Editing a nanobody against a bacterial DUF5615 domain-containing protein

The target, a DUF5615 domain-containing protein: MASVGHDVVWAGDWPEDPGDEIILARAYDDRGILVTLDKDFGELAVFRGSPHCGILRLVDFRASQQAAVCVQVLRKHADELAAGAIITAEPGILRIRNPHHPPS

The starting nanobody, numbered sequentially along the chain: EVQLLESGGGLVQAGDSLRLSCAASGRLFRSSAMGWFRQAPGKEREFVAAITRKGGSTYYADSVKGRFTISRDNAKNTVYLQMNSLKPEDTAIYYCAAAEFWIKGFIGYEEAWAYWGQGTQVTVSS

Modelled complex:
């Protein structure tokens, strides 16, 4: 069931793009799920181990569809995202990459 | 069961003020960003104002900036819209809305808002 009160961070909230690592750090500090329209957002930073509380990418949707799709995915998958999943949504396709925790 | 209930609408003259209220269930209110939309006769419903779940940020349509103020009283589970300097073009049915997820890029789209009141009529005569 979708958790009530999940915080969400919009990647477009910055007037000048400070870079993926800074945006991810801000979302993590807020324990927020990061929402972006950029299909490649954060790939290098996540590969390098930057922590996050979920990334939702909305790709190739028309502007009129983006809000509805975003809400639909969050209602179904917010708990997975908050646990660190990365979800890429495209028309007809939902790709979920679950988190893993390497030994350290 | 009724989750959002608007009140405070009415007939006023241009230049007057009016305060709308929207009472919400406590669970819905505490978990949600709150907003107001309006629908004028013959037009699509449009965004008016929104306030974050904790009340730290507010957003307004350009047409109402400086005249309308959204606020929330978490103790009373109520969101308000203070409407000052009313104009005939503000005539509309005003709807209270709640969103489970605050997605700043989408707050102006009614599809981002899952819960809606029945609306209250505001009529501004010239």
């Amino acid at each position: 069931m979708a958790s009530v009160g999940h915080d969400v961070v919009w990647a477009g909230d910055w007037p000048e793009d400070p870079g993926d690592e800074i945006i991810l750090a801000r979302a993590y500090d807020d324990r927020g799920i990061l929402v972006t329209l950029d299909k490649d957002f954060g790939e290098l930073a996540v590969f390098r181990g930057s922590p996050h509380c979920g990334i939702l990418r909305l790709v190739d949707f028309r502007a009129s569809q983006q809000a509805a799709v975003c809400v639909q995915v969050l209602r179904k998958h917010a708990d997975e995202l908050a646990a660190g999943a990365i979800i890429t949504a495209e028309p007809g396709i939902l790709r979920i990459r679950n988190p893993h925790h390497p030994p350290s | 069961e009724v989750q959002l209930l608007e009140s405070g609408g009415g007939l006023v003259q241009a230049g007057d003020s009016l305060r709308l209220s929207c009472a919400a269930s406590g669970r819905l209110f505490r978990s949600s960003a709150m907003g107001w939309f309006r629908q004028a006769p013959g037009k699509e419903r449009e965004f008016v104002a929104a306030i974050t779940r904790k009340g730290g940020s507010t957003y307004y349509a350009d047409s109402v900036k400086g005249r309308f103020t959204i606020s929330r009283d978490n103790a009373k589970n109520t969101v308000y819209l203070q409407m000052n300097s009313l104009k005939p073009e503000d005539t509309a049915i005003y709807y209270c809305a709640a969103a489970e997820f605050w997605i700043k890029g989408f707050i102006g789209y009614e599809e981002a808002w899952a819960y809606w009141g029945q609306g209250t009529q505001v009529t501004v005569s010239s």

All structures and binding outcomes here are computer predictions, not measurements.

Would G105M+Y109V, both in the binder's CDR3 loop, hurt its predicted grip on the target? Yes, it is expected to weaken binding. G105 only grazes the target's W10, whereas methionine packs against it, and V109 keeps the tyrosine's contact with the target's A67. However, the binder's K104 and F106 both lose W10, so the methionine seems to replace existing packing instead of adding to it. The starting nanobody remains the working design.

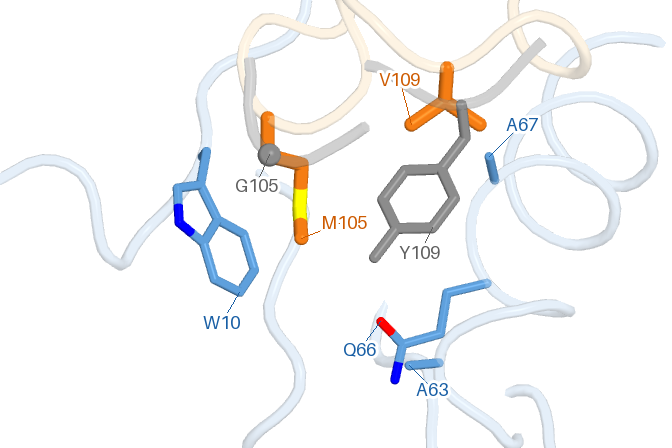
G105M+Y109V near the target's W10 and A67, with old side chains gray, new ones orange and target residues blue. Here and below, any dashes link polar atoms that lie close in one sampled model; a bond that most other predictions lack is treated as absent in the text.

True or false: relative to the working design, I103M+A112L+Y115R would favor binding in the model. False; it would strongly disfavor binding, and no reliable bound structure emerges. In CDR3, I103 rests on the target's helical C70 and L74, while A112 and Y115 merely brush the same helix. Flexible methionine may fill that hydrophobic site less well than branched isoleucine, though either companion edit could be responsible. All are dropped.

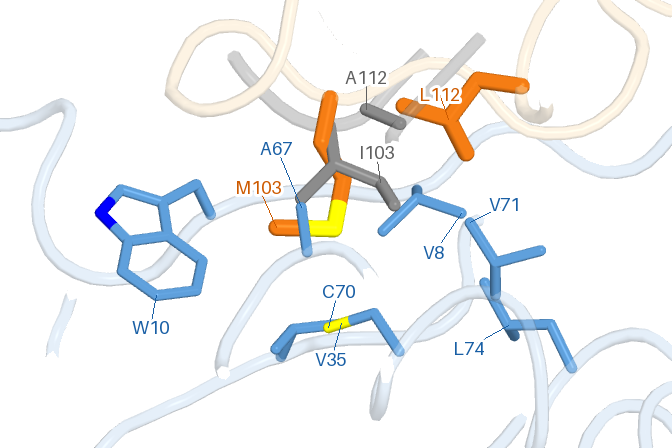
I103M and A112L beside the target's C70, V71 and L74.

Is R53W+F101L+Y109R predicted to bind the target less or more avidly than the working design? Much less avidly, with no dependable placement on the target. R53, in CDR2, forms a salt bridge with the target's D7 that tryptophan cannot make. F101, in CDR3, sits among the target's V8, L74 and R75, where leucine offers less surface. Either loss could outweigh the change at Y109, and the working design stands.

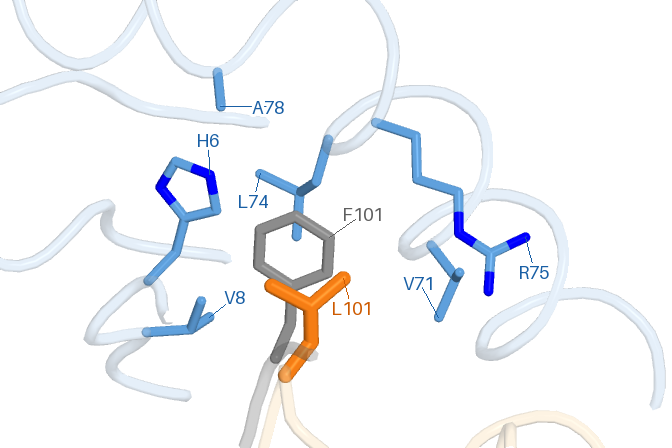
F101L among the target's V8, L74 and R75.

Would the modelled binder bind better or worse after E100A+K104H+A112V? Far worse, apparently, and its position becomes uncertain. CDR3 starts with salt bridges from E100 to the target's R75 and from K104 to the target's D13. Alanine removes one charge and mostly neutral histidine the other, while valine enlarges a marginal contact. Giving up both bridges together may be too costly, and nothing is kept.

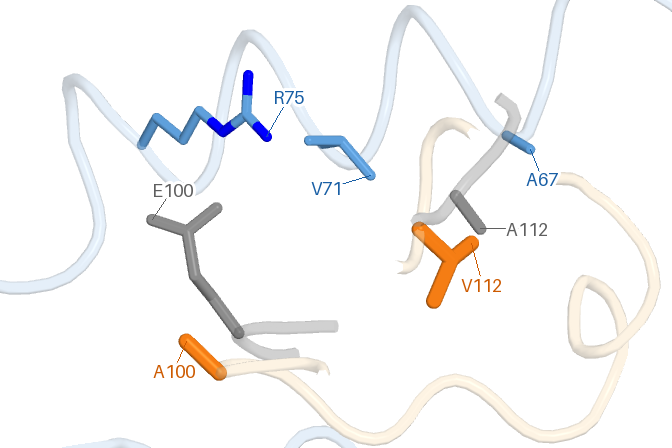
E100A and A112V near the target's A67, V71 and R75.

Does G105R+Y109K+A114Q outperform the working design in predicted binding? No, they perform alike. R105 packs on the target's W10, K109 still meets A67, and Q114 reaches V71 and R75, the last of which alanine hardly touches. In exchange, the binder's I103 leaves the target's L74, and K104 stops packing on W10 and D13. Gains and losses appear to cancel, so the working design is unchanged.

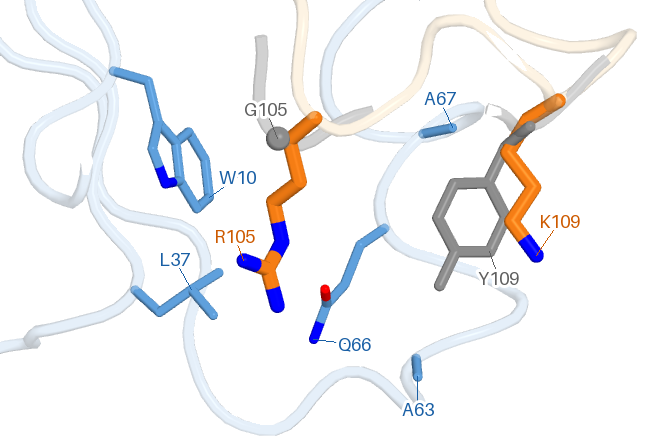
Y109K and G105R near the target's W10, Q66 and A67.

Would R53Q+F101V+F106M hurt the binder's computed grip? Yes, severely, leaving no credible complex. Glutamine lacks the charge that pairs R53 with the target's D7, and valine is much smaller than F101. Methionine replaces the ring of F106, which spans the target's W10, L58, Q66, A67 and C70. With so much disturbed, no single edit can be blamed, and all are discarded.

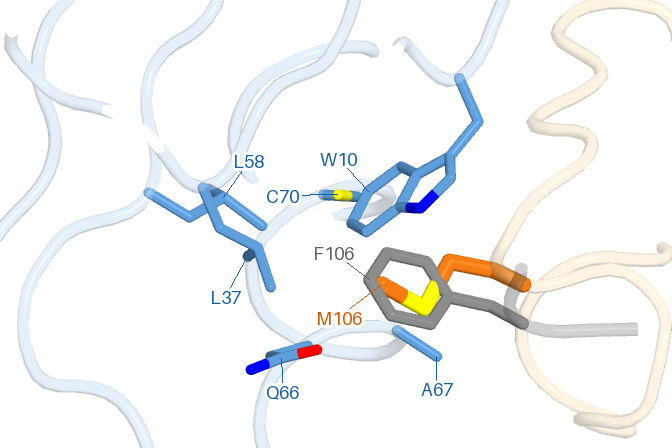
F106M amid the target's W10, L58, Q66, A67 and C70.

True or false: G105S+F106M+A114M would improve predicted binding over the working design. False; it would worsen it greatly, and the model cannot settle on a bound arrangement. G105 and A114 make only glancing contact with the target, so the broad packing of F106 is the most obvious thing at risk. A flexible chain may be a poor substitute for its flat ring, although F106M is not tested alone. The edits are set aside.

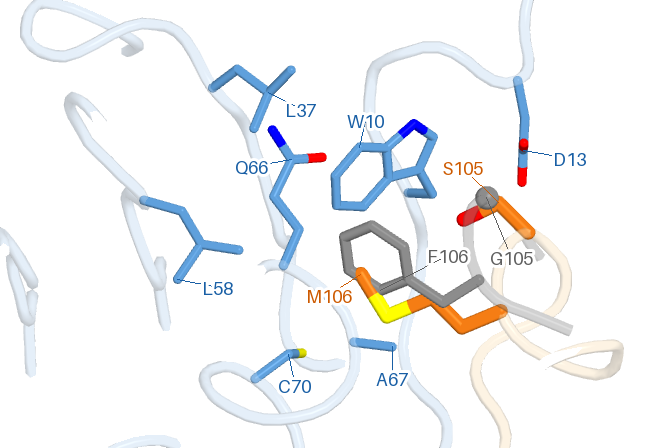
F106M and G105S near the target's W10, L58 and C70.

Should G105D+E111S+Y115W bind less or more avidly than the working design, according to the model? Far less avidly, with no trustworthy structure to inspect. Serine shortens E111, which packs on the target's A68, and tryptophan enlarges a residue that just reaches the target's R75. Aspartate at 105 adds negative charge next to the binder's link with the acidic D13 of the target, which may be unwelcome. None carries forward.

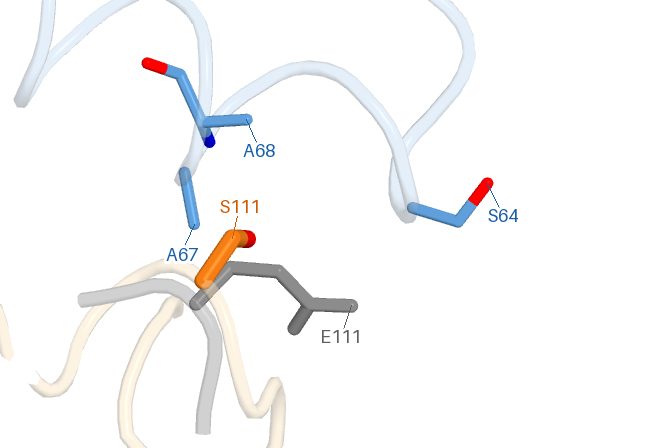
E111S beside the target's S64, A67 and A68.

Would predicted binding be better or worse after K104T+G105K+F106W? Better. T104 trades the salt bridge with the target's D13 for a hydrogen bond and still packs against it. K105 takes over packing on the target's W10. The larger ring of W106 gives up W10 but reaches V35 while retaining L58, Q66, A67 and C70. The loop plausibly fills this hydrophobic surface more fully, though the credit belongs to the edits jointly. This becomes the working design.

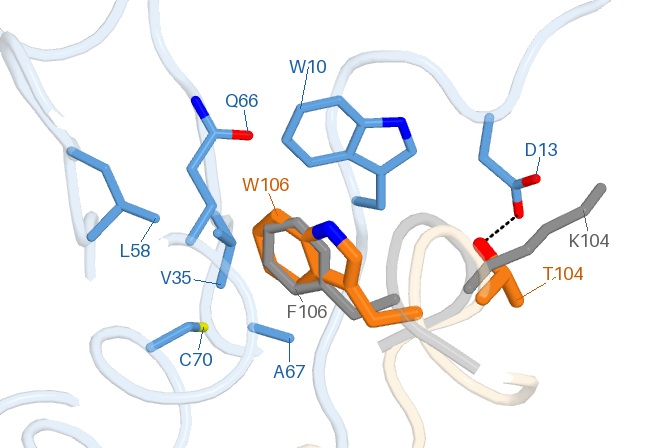
F106W and K104T with the target's W10, D13, V35, L58 and C70.

Does K105R+E111Y+A112L outperform the new working design in the prediction? No, it underperforms. R105 keeps lysine's contact with the target's W10, Y111 adds V71 to A68, and L112 only skims V71, as alanine does. Meanwhile the binder's E100 and T104 lose their packing on the target's R75 and D13. Extra bulk against the helix may unseat other parts of the loop, and the edits are not retained.

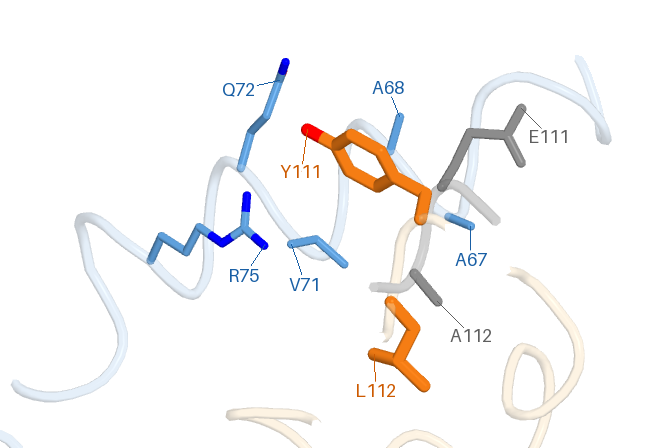
E111Y and A112L along the target's A67, A68 and V71.

Would R27M+F101I+K105R hurt the modelled hold on the target? Yes, badly, and no convincing complex forms. R27, in CDR1, scarcely meets the target's S3, and arginine at 105 has already proved able to pack on W10. Suspicion therefore falls on F101, which now contacts the target's H6, V8, L74, R75 and A78. Like leucine and valine, isoleucine probably cannot cover what the ring does. The working design stays.

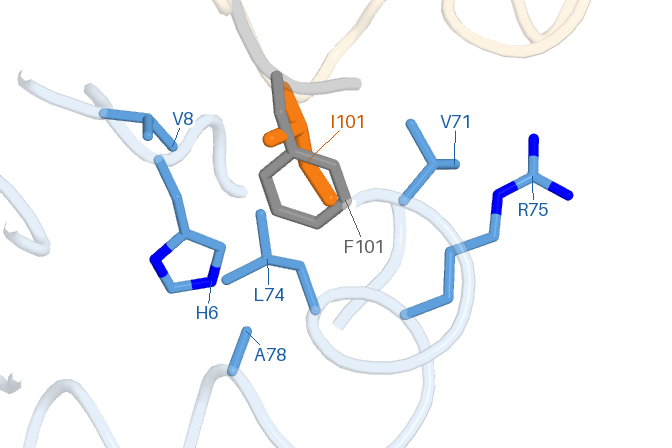
F101I among the target's H6, V8, L74, R75 and A78.

True or false: W102V+A114Y would favor computed binding relative to the working design. False; it would sharply disfavor it, leaving the binding position unresolved. The binder's W102 just grazes the target's V8 and its A114 grazes R75, so the contacts do not explain the loss. The ring at 102 might support the loop's shape, or tyrosine might not fit at 114. Both edits are dropped.

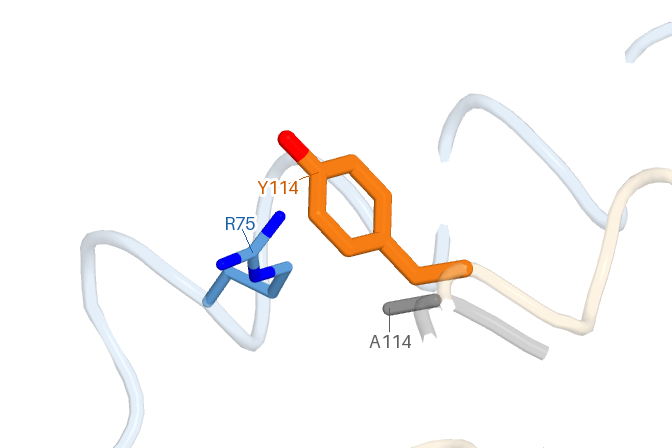
A114Y beside the target's R75.

Is R53S+W106F+A112L expected to bind less or more avidly than the working design? Much less avidly, and the binder shifts on the target. S53 loses the salt bridge to the target's D7 and has no stable contact. F106 regains the target's W10 but lets go of V35 and L58. The binder's T104 loses D13, and its E100 stops packing on R75. New packing by L112 on the target's V71 and L28 on V4 evidently does not compensate, so the working design stands.

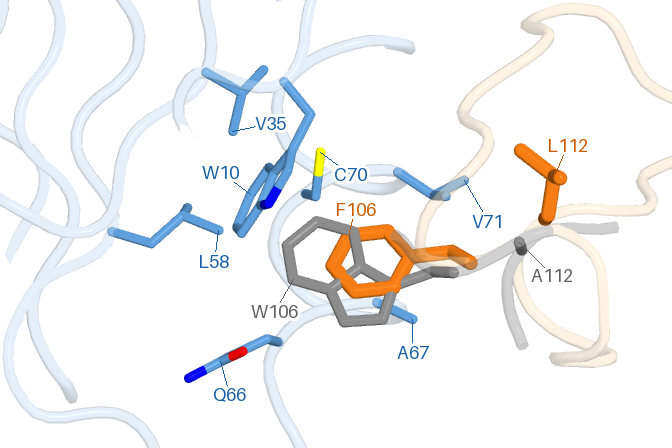
W106F and A112L near the target's W10, V35, L58 and V71.

Would the binder fare better or worse in the model after R53K+I103Y+E111N? Far worse, with no reliable placement. Lysine keeps the charge of R53 but has less reach and fewer hydrogen-bond donors for the target's D7. Tyrosine puts a large ring where I103 fits against the target's V8 and L74, and asparagine shortens the side chain lying on A68. Crowding at 103 is one plausible cause, and none of the edits is kept.

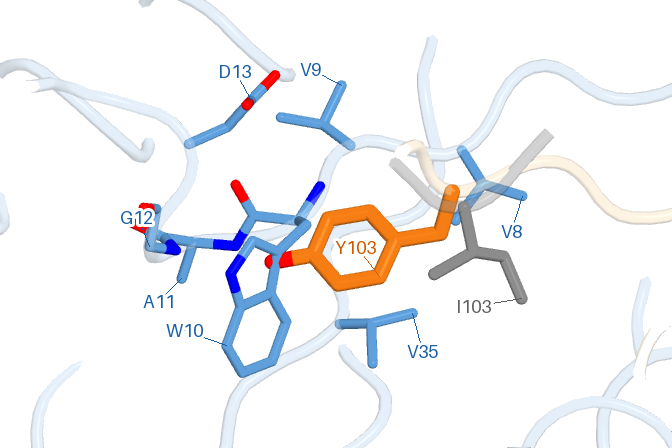
I103Y, with the variant laid onto the earlier design's pose, near the target's V8, W10 and V35.

Does K105I+W106Y outperform the working design at predicted binding? No, it falls far short, and its bound structure is uncertain. Branched isoleucine may not lie along the target's W10 as lysine's long chain does. Tyrosine is smaller than tryptophan and brings a polar hydroxyl toward the target's hydrophobic V35 and L58, so being aromatic may not suffice at 106. The working design is unchanged.

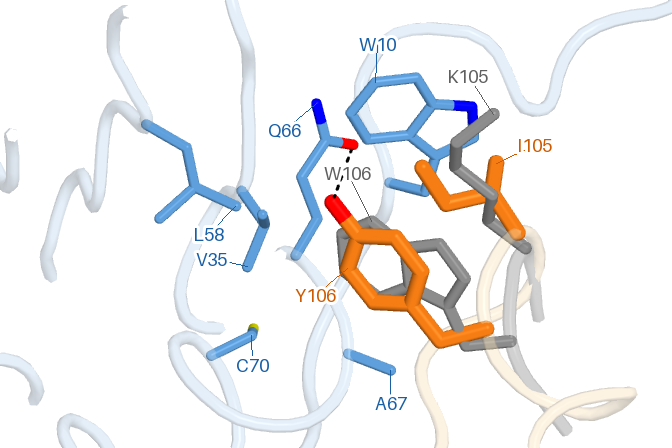
W106Y and K105I near the target's W10, V35 and L58.

Would R27Q+R30A hurt the binder's expected grip? No, it would improve it. R27 has only a faint contact with the target's S3, R30 has no lasting one, and neither replacement holds on to the target. Elsewhere, the binder's W106 gains the target's L37, while E100 stops packing on R75. The contacts do not clearly explain the gain; removing positive charge from CDR1 may help indirectly. Both edits enter the working design.

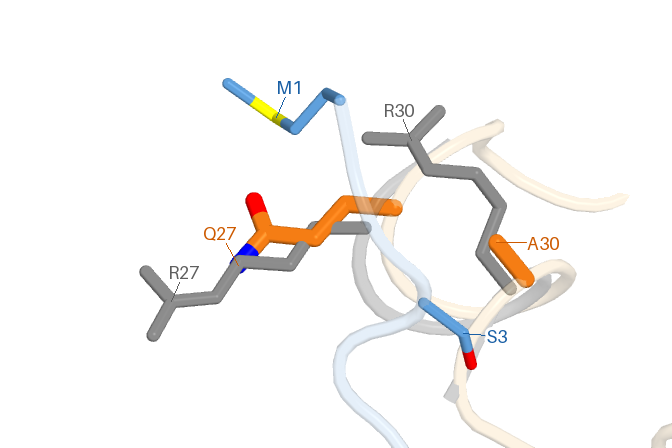
R27Q and R30A near the target's M1 and S3.

True or false: relative to this working design, F101S+T104P+Y115L would favor predicted binding. False; it would heavily disfavor binding, with no dependable complex. Serine strips away the ring that packs between the target's V8 and its L74 and R75. Proline cannot donate the hydrogen bond T104 makes to the target's D13, and it constrains the backbone. These seem likelier causes than the change at peripheral Y115, and all are discarded.

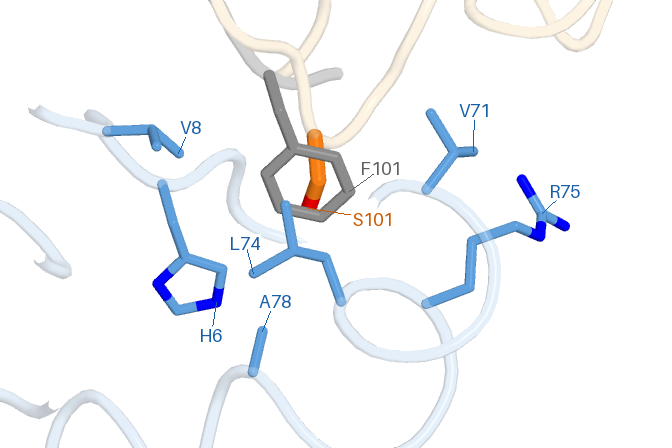
F101S among the target's H6, V8, L74, R75 and A78.

Does the model have K54R+W102F+Y109S binding less or more avidly than the working design? More avidly. In CDR2, K54 hardly reaches the target's D7, but R54 forms a salt bridge with it, joining R53. F102 keeps a ring and a light touch on the target's V8, and S109 largely withdraws from A67. The binder's I103 gains packing on V8, while S31 leaves the target's V4. The new bridge is the likeliest benefit, though it is not isolated. This becomes the working design.

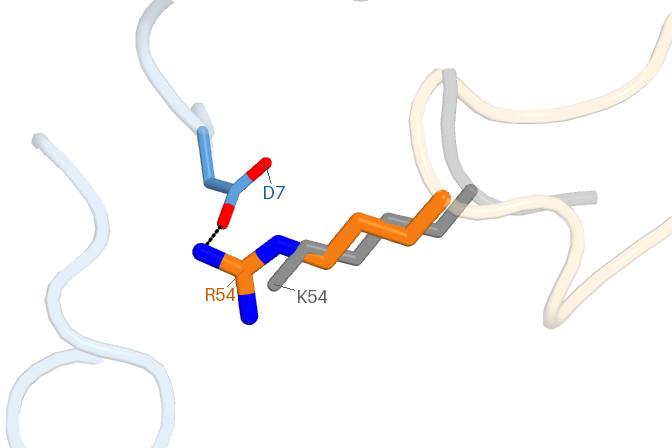
K54R beside the target's D7.

Would computed binding be better or worse after F102Y+I103F+K105R? Far worse, and the model finds no convincing way to seat the binder. Tyrosine adds only a hydroxyl at 102, and arginine at 105 has reached the target's W10 before. I103, however, fits against the target's V8 and C70, and phenylalanine may suit that space as poorly as methionine and tyrosine seem to. The edits are dropped.

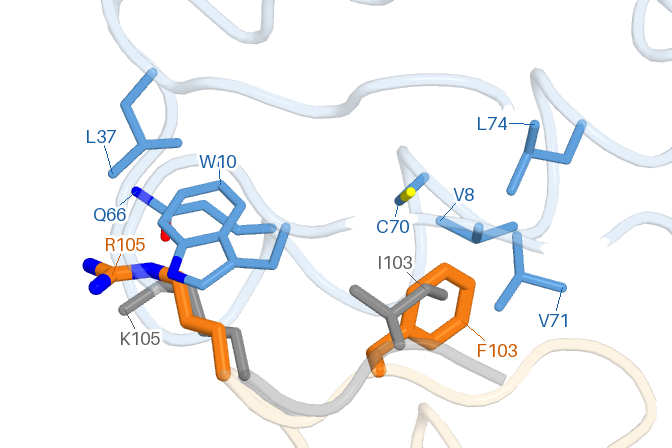
I103F and K105R near the target's V8, W10 and C70.

The best design overall carries R27Q+R30A+K54R+W102F+K104T+G105K+F106W+Y109S, and it is predicted to bind far better than the starting nanobody.

Its sequence: EVQLLESGGGLVQAGDSLRLSCAASGQLFASSAMGWFRQAPGKEREFVAAITRRGGSTYYADSVKGRFTISRDNAKNTVYLQMNSLKPEDTAIYYCAAAEFFITKWIGSEEAWAYWGQGTQVTVSS

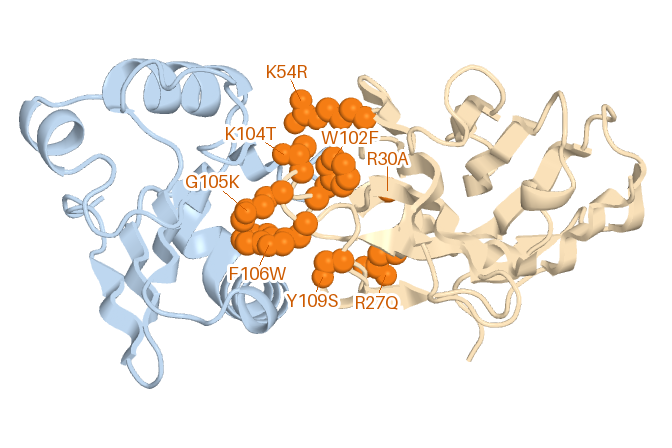
The whole final complex, with the target pale blue, the binder pale orange and side chains that differ from the start as orange spheres.

The predictions favor a binder whose CDR3 packs between the target's strands and helix. They favor phenylalanine at 101 against the target's H6, V8, L74, R75 and A78, isoleucine at 103 against V8 and C70, and tryptophan at 106 against V35, L58, Q66, A67 and C70. Beside these, K105 lays its long chain on the target's W10, and E111 rests on A68.

Polar partners surround this core. The favored binder offers arginines at 53 and 54 to the target's D7, with R53 also packing on V4 and G5 and hydrogen bonding to the V4 backbone. It pairs glutamate at 100 with the target's R75 and a threonine hydrogen bond at 104 with D13. Position 109 can be small, and the CDR1 arginines at 27 and 30 appear better removed.

The predictions argue against shrinking F101 or W106, replacing R53 or I103, enlarging A112, and losing the ring at 102. Every design with such an edit fares worse in the model, but each carries other edits too, so these cautions are inferences from recurring patterns.